# Substitutions in a minibinder directed against Lacticaseibacillus Nrp

Target sequence, Nrp (possibly a single domain of the protein): MIKLYTSGSSKSSREARAWLEANGLPFQEISLSKQGISKEQILELLARSEDGVDSLVSRRSKAFQALDIDFDALSLKQAVDLLAEKPAILRRPIIVDERRLLFGFNQDSVRVFLPREVRRQKLWTALLNTSSV

Starting minibinder, 77 residues: PDRIERRLLIDGVWHDVVIERRGDGVLITAIAAGRPPVRHEAPRETREGFDLSDDPEYLAVLLGFVRRFVARERRRQ

Modelled complex:
Amino acid sequence: MIKLYTSGSSKSSREARAWLEANGLPFQEISLSKQGISKEQILELLARSEDGVDSLVSRRSKAFQALDIDFDALSLKQAVDLLAEKPAILRRPIIVDERRLLFGFNQDSVRVFLPREVRRQKLWTALLNTSSV
Amino acid sequence: PDRIERRLLIDGVWHDVVIERRGDGVLITAIAAGRPPVRHEAPRETREGFDLSDDPEYLAVLLGFVRRFVARERRRQ
């Protein structure tokens, strides 16, 4: 089951939602501002992340810059606790299933969530369109 | 614990995986039939997950890091 963590005002959150709907992919939407995020949910994201805690945060966000702490000095446990306390510092949107984790919306990257047969069809169509030269 | 041993399914292939304390990180050894072994040190946050692995949620984090690390090393082979 795909989970979509959103900020309701975010353009990229709206784009991610629309893409999942247009492709008929079932998903659970979780509003970070309305529902927050639990420690358990953060640990689920980390279990799918290749780059650890650093990949979860938006260092350019106003929320992150307002922290006035040395984020890089935090232990793993401290970072998890902080993310649960202040979910506004997370990168958004988050698209995650049992195996994969993506941040933001990019039409090429999100295709990994499509069923294998749909991806084959799109690859075949793309190859036909580009192979004439 | 000083050592974690698990059988993990990685990209459709069963691996015997050993995770051990090594310096300020962990040493990951992964063996599958008919393939070269993977034996490499992992990043510091993997060590923190190893140290917290008595908690099942942190063990899942550690095994996730390890699974993806081994998959990456296999693609380089």

The site on Nrp combined the helical leucines L43, L46 and L76 with a loop, S49 to G52, that carried the acidic E50 and D51. From helix 1 of the starting binder, E48 and L52 rested against target L76. From helix 2, E57, Y58 and V61 covered the leucines, while F65, R68 and R72 reached the loop.

All structures and binding effects described here were predicted by computation, and none was measured. Each step was made on, and compared with, the current lead, meaning the best design up to that point.

## Step 1: E45F and F65Q

The interface with E45F and F65Q was predicted to be far worse than that of the starting design. Binder E45 had grazed target D51, G52 and L76, and binder F65 had lain against target G52. The variant could not be placed reliably, so the loss could not be traced to either position.

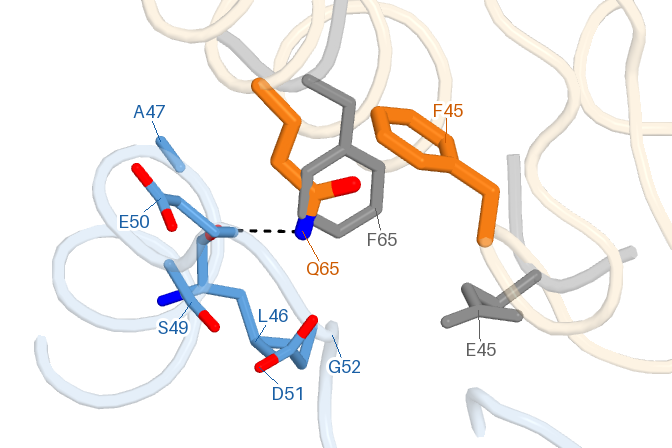
E45F and F65Q near target L46 and S49 to G52, with old side chains in gray, new ones in orange and target residues in blue. In every panel, a dashed line is a polar contact in that particular model; only those that persist from model to model count as bonds in the text.

## Step 2: Y58M and F65W

With Y58M and F65W, the binder was expected to bind far less tightly. Methionine removed the ring that had covered target L43 and L76, while tryptophan enlarged the side chain facing target G52. Either could have spoiled the fit, but no dependable pose emerged.

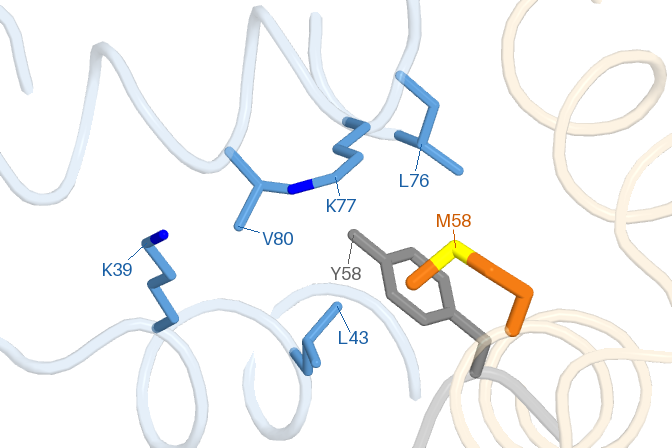
Y58M beside target L43, L76 and K77.

## Step 3: E57K

Modelling E57K suggested poorer binding. Binder E57 had touched target L43 and the similarly charged E40. Lysine kept both contacts and formed a salt bridge with E40, an apparently favorable exchange that left the decline unexplained.

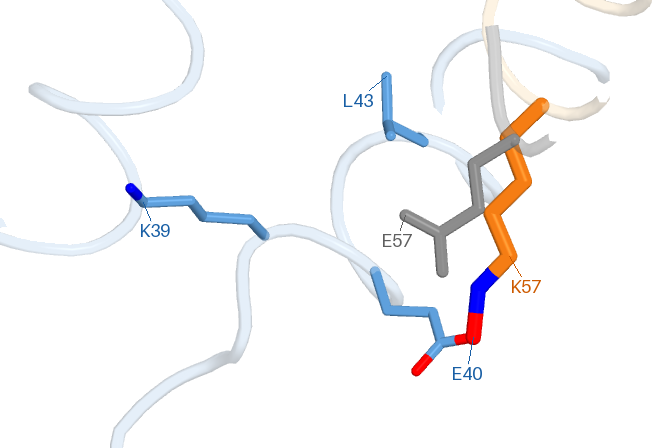
E57K with target K39, E40 and L43.

## Step 4: E48Q and E57S

A binder carrying E48Q and E57S was predicted to fall far short of the current lead. Binder E48 had touched target L76 and hydrogen-bonded to its backbone, whereas Q48 made no lasting contact. The shorter S57 kept only target L43. The pose shifted, bringing binder R47 into a salt bridge with target D54 but also near the positive target R59. Binder R68 lost its bond to the target L46 backbone and its packing against target R48.

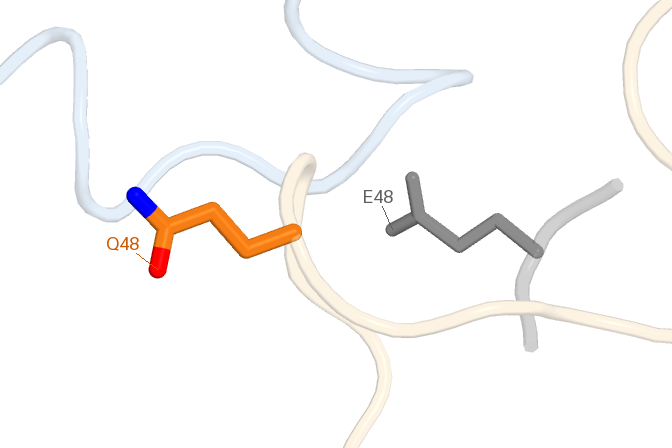
E48Q, with the old binder laid onto the new pose and no target residue near enough to draw.

## Step 5: E48L and F65Q

Introducing E48L and F65Q produced a decline in computed binding. Leucine, whose side chain cannot form hydrogen bonds, left target L76 and only brushed E50 to G52, while binder Q65 bonded to the target L46 backbone. In the shifted pose, the binder's own D51 took over the contacts with target L76, and binder Y58 reached target K39.

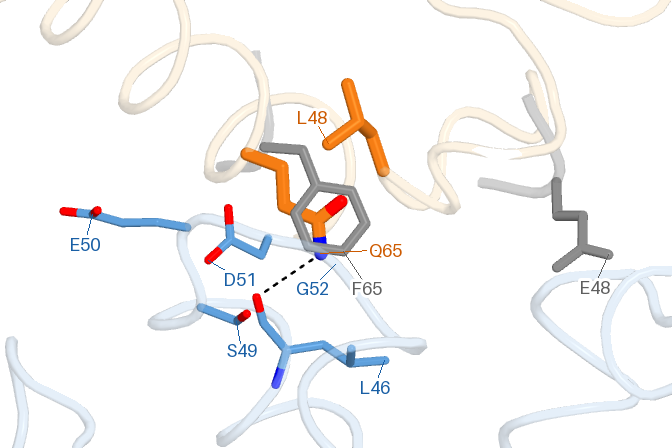
E48L and F65Q near target L46 and S49 to G52, with the old binder laid onto the new pose.

## Step 6: D55L and R68V

For D55L with R68V, predicted binding fell sharply. Binder D55, in a loop, had made no stable contact, but R68 had hydrogen-bonded to the backbone of target L46, A47 and S49. A valine side chain cannot supply such bonds, which offered a plausible cause, although the pair was tested together and gave no reliable pose.

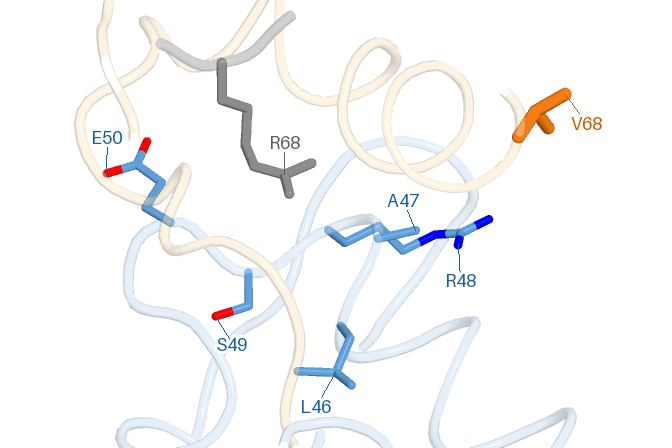
R68V laid onto the earlier pose, beside target L46 to E50.

## Step 7: R68N

The modelled interface with R68N was far worse than that of the current lead, and the binder could not be positioned with confidence. Asparagine is polar but short and uncharged, so the starting design may have depended on the reach or charge of arginine at the target backbone.

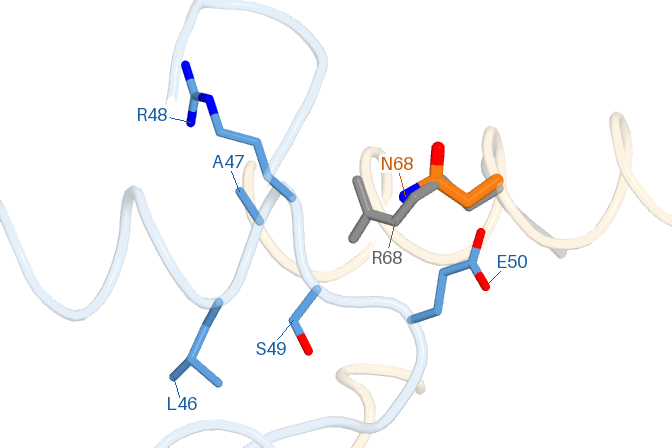
R68N laid onto the earlier pose, beside target L46 to E50.

## Step 8: Y58L and G64L

With Y58L and G64L, much weaker binding was expected. The first removed the aromatic ring over target L43 and L76, and the second added bulk where glycine had just reached target A47. Lost packing and crowding were both possible, and there was no trustworthy pose to distinguish them.

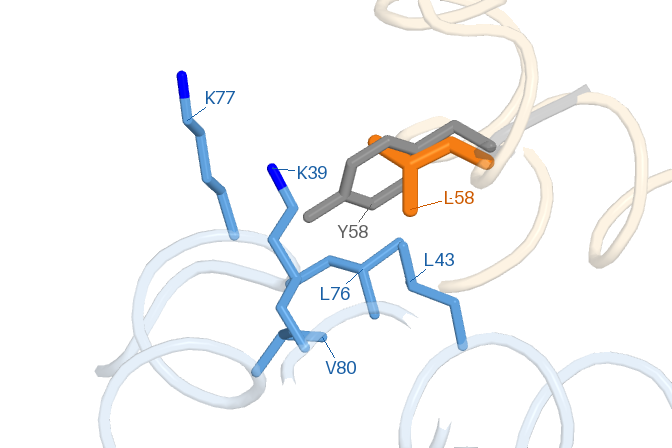
Y58L laid onto the earlier pose, near target L43, L76 and K77.

## Step 9: T46I and F65Q

Modelling T46I with F65Q suggested far better binding, and this variant replaced the starting design as the current lead. Neither threonine nor isoleucine at binder position 46 held a steady contact, and Q65 only grazed target G52. The gains lay elsewhere: binder R44 bonded to the backbone of target D72 and L74, and binder E45 settled against target L76, although R68 lost its bond to target L46.

Isoleucine suits a helix better than threonine and may have steadied helix 1. F65Q had already appeared in two poorer variants, which pointed toward T46I, but neither substitution was tested alone.

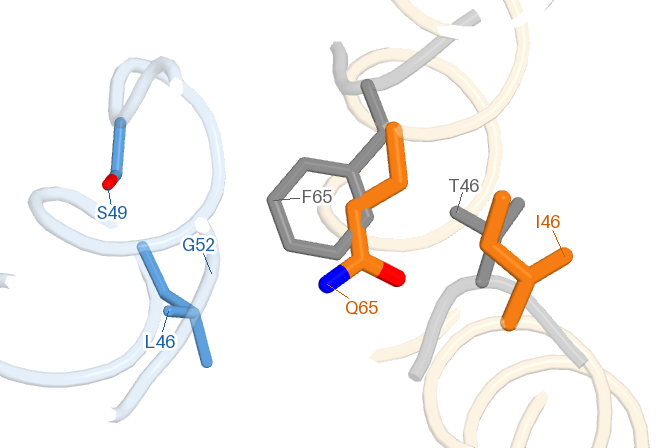
T46I and F65Q with target L46, S49 and G52.

## Step 10: L52Y and E57W

With L52Y and E57W included, the binder was predicted to underperform the current lead by a wide margin. Binder position 52 still touched target K77, and position 57 still touched target E40 and L43. The larger rings found no new partners, and the contacts did not account for the loss.

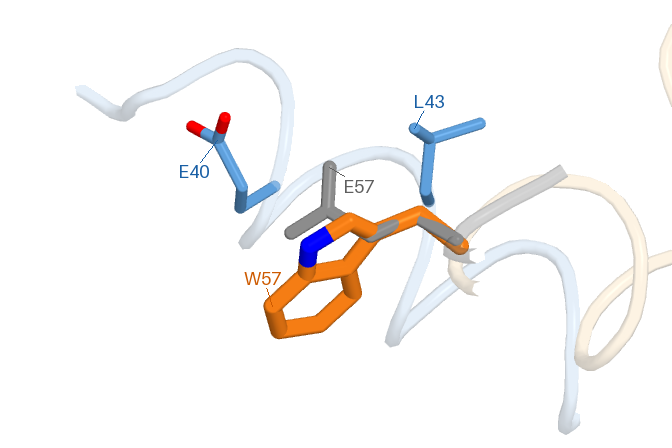
E57W beside target E40 and L43.

## Step 11: E45M

Introducing E45M lowered computed binding. In the current lead, binder E45 lay against target G52, V53 and L76 and hydrogen-bonded to the V53 backbone. Methionine still met V53 and L76 but gave up the bond and the G52 contact, apparently with nothing to compensate.

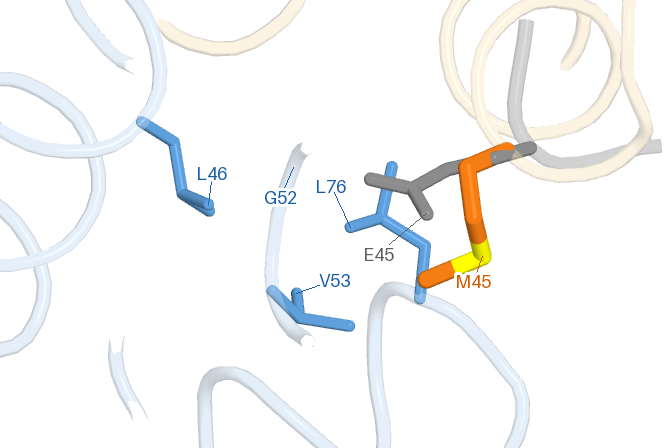
E45M with target L46, G52, V53 and L76.

## Step 12: E45F and G49A

For E45F with G49A, predicted binding rose, and both were carried forward. Binder F45 left target V53 and L76 to lie along E50, D51 and G52, where a flat ring could plausibly cover the loop backbone. Binder A49, like the glycine before it, scarcely met target L76, though alanine may have stiffened helix 1.

Binder L52 gained packing against target L76, and Q65 and R68 bonded to the backbones of target L46 and R99, respectively. The bond from binder E48 to target L76 was lost, as was the packing of V61 against target A47 and of R68 against target E50. E45F and F65Q had fared badly together in step 1, so their value seemed to depend on the rest of helix 1.

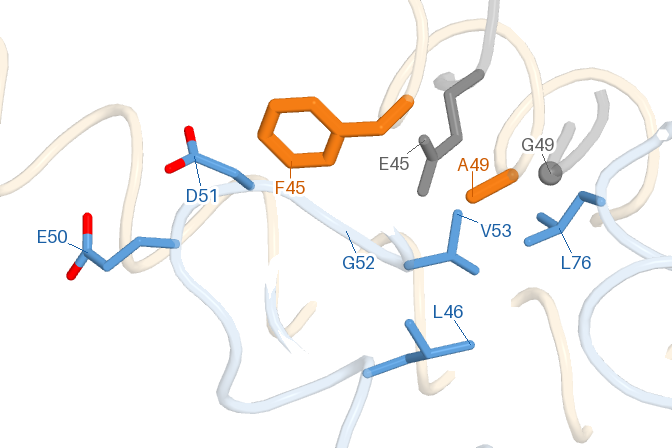
E45F and G49A near target E50 to V53 and L76.

## Step 13: V61K and R72N

The interface with V61K and R72N was predicted to be far worse than that of the current lead. Lysine put a charge where valine had met target L43 and L46, and asparagine removed the charge that had paired with target E50. Both were chemically unfavorable, but no credible pose was found and their effects could not be separated.

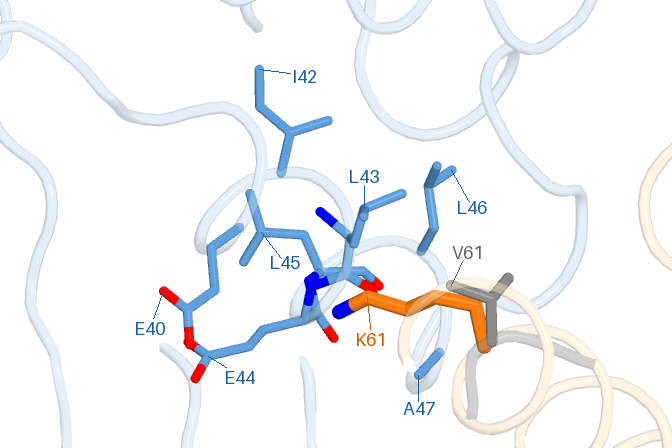
V61K laid onto the earlier pose, near target L43, L46 and A47.

## Step 14: E48Q

With E48Q, the binder was expected to bind more tightly, and the substitution was retained. Both side chains rested against target L76, so the contacts did not explain the gain. Glutamate had already lost its backbone bond in step 12, and a neutral amide may then have been easier to bury beside leucine. In step 4, by contrast, E48Q had replaced a bonded glutamate and had come with E57S.

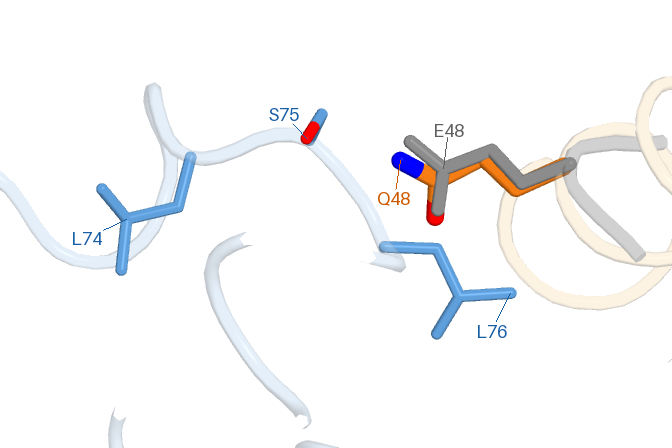
E48Q beside target L74, S75 and L76.

## Step 15: F45E

Modelling the reversion F45E suggested poorer binding. Glutamate regained its earlier contacts, including the bond to target V53, and binder R44 and Q48 bonded to the backbones of target L74 and L76. However, binder L52 parted from target L76, Y58 from target K77 and R68 from target R99. This single substitution showed that the predictions preferred phenylalanine here, despite the added hydrogen bonds.

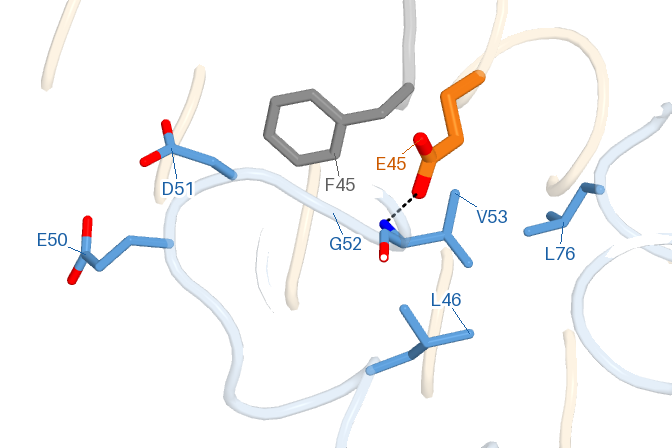
F45E near target E50 to V53 and L76.

## Step 16: F45L

A binder carrying F45L was predicted to trail far behind the current lead. Leucine touched only target D51, where the ring had spanned E50 to G52. Binder R68 gained contact with target E50, but Q65 lost its bond to target L46 and R72 its salt bridge with target D51. Together with step 11, this implied that shape mattered more at this position than hydrophobicity alone.

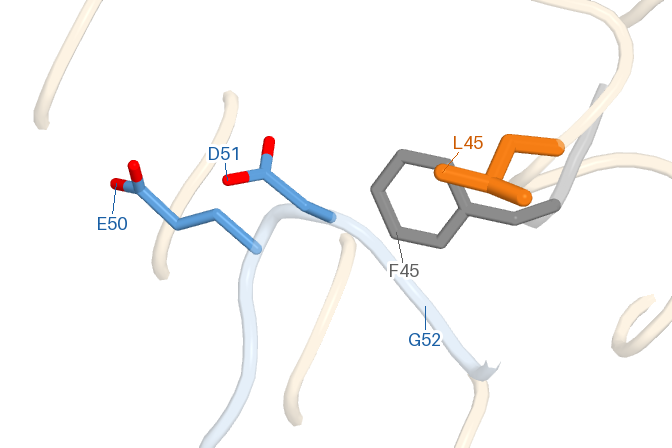
F45L with target E50, D51 and G52.

## Step 17: Q48M and R68N

Introducing Q48M and R68N left computed binding about the same, and the current lead was kept. Binder M48 touched target S75 as well as L76. Binder N68 bonded to the backbone of target R48 and S49, where arginine had bonded to R48 and R99. The contrast with step 7 suggested that the remodelled interface relied less on arginine, although M48 might have offset a loss.

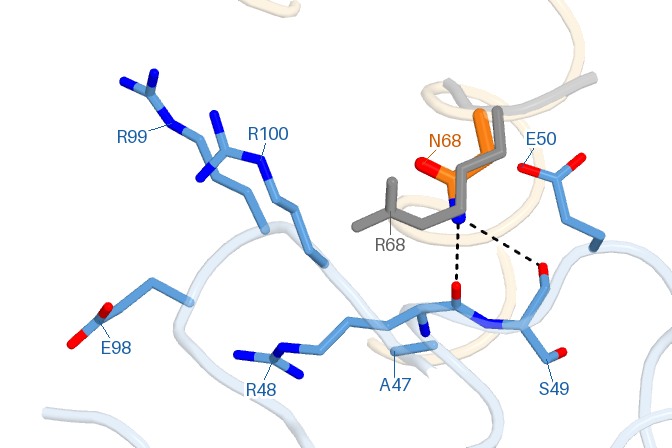
R68N near target R48, S49 and R99.

## The final design and the preferences of the site

The best design was that of step 14, which carried E45F, T46I, E48Q, G49A and F65Q. It was predicted to bind far better than the starting design, and its interface was modelled with confidence.

Final sequence: PDRIERRLLIDGVWHDVVIERRGDGVLITAIAAGRPPVRHEAPRFIRQAFDLSDDPEYLAVLLGQVRRFVARERRRQ

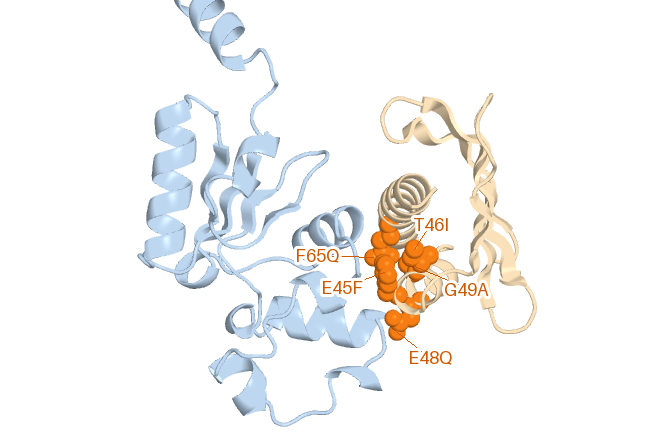
The final complex, with the target in pale blue, the binder in pale orange and side chains that differ from the start as orange spheres.

Over target L43, L46 and L76, the predictions favored an uncharged surface, supplied by binder L52, Y58, V61 and Q48. Along the target's E50 to G52 loop, they favored an aromatic ring at binder position 45, with the positive R72 pairing with the acidic side chains. Polar binder residues completed the interface by bonding to the target backbone: R44 to D72, Q65 to L46, and R68 to R48 and R99. Binder I46 and A49 accompanied gains with little direct contact, perhaps by supporting helix 1.

The predictions disfavored leucine, methionine or a return to glutamate at binder position 45, lysine at 57 and, in the starting design, a shorter side chain at 68. Replacing Y58, adding a charge at 61, removing the charge at 72 and placing large rings at 52 and 57 also appeared best avoided, although these were tested only in paired substitutions.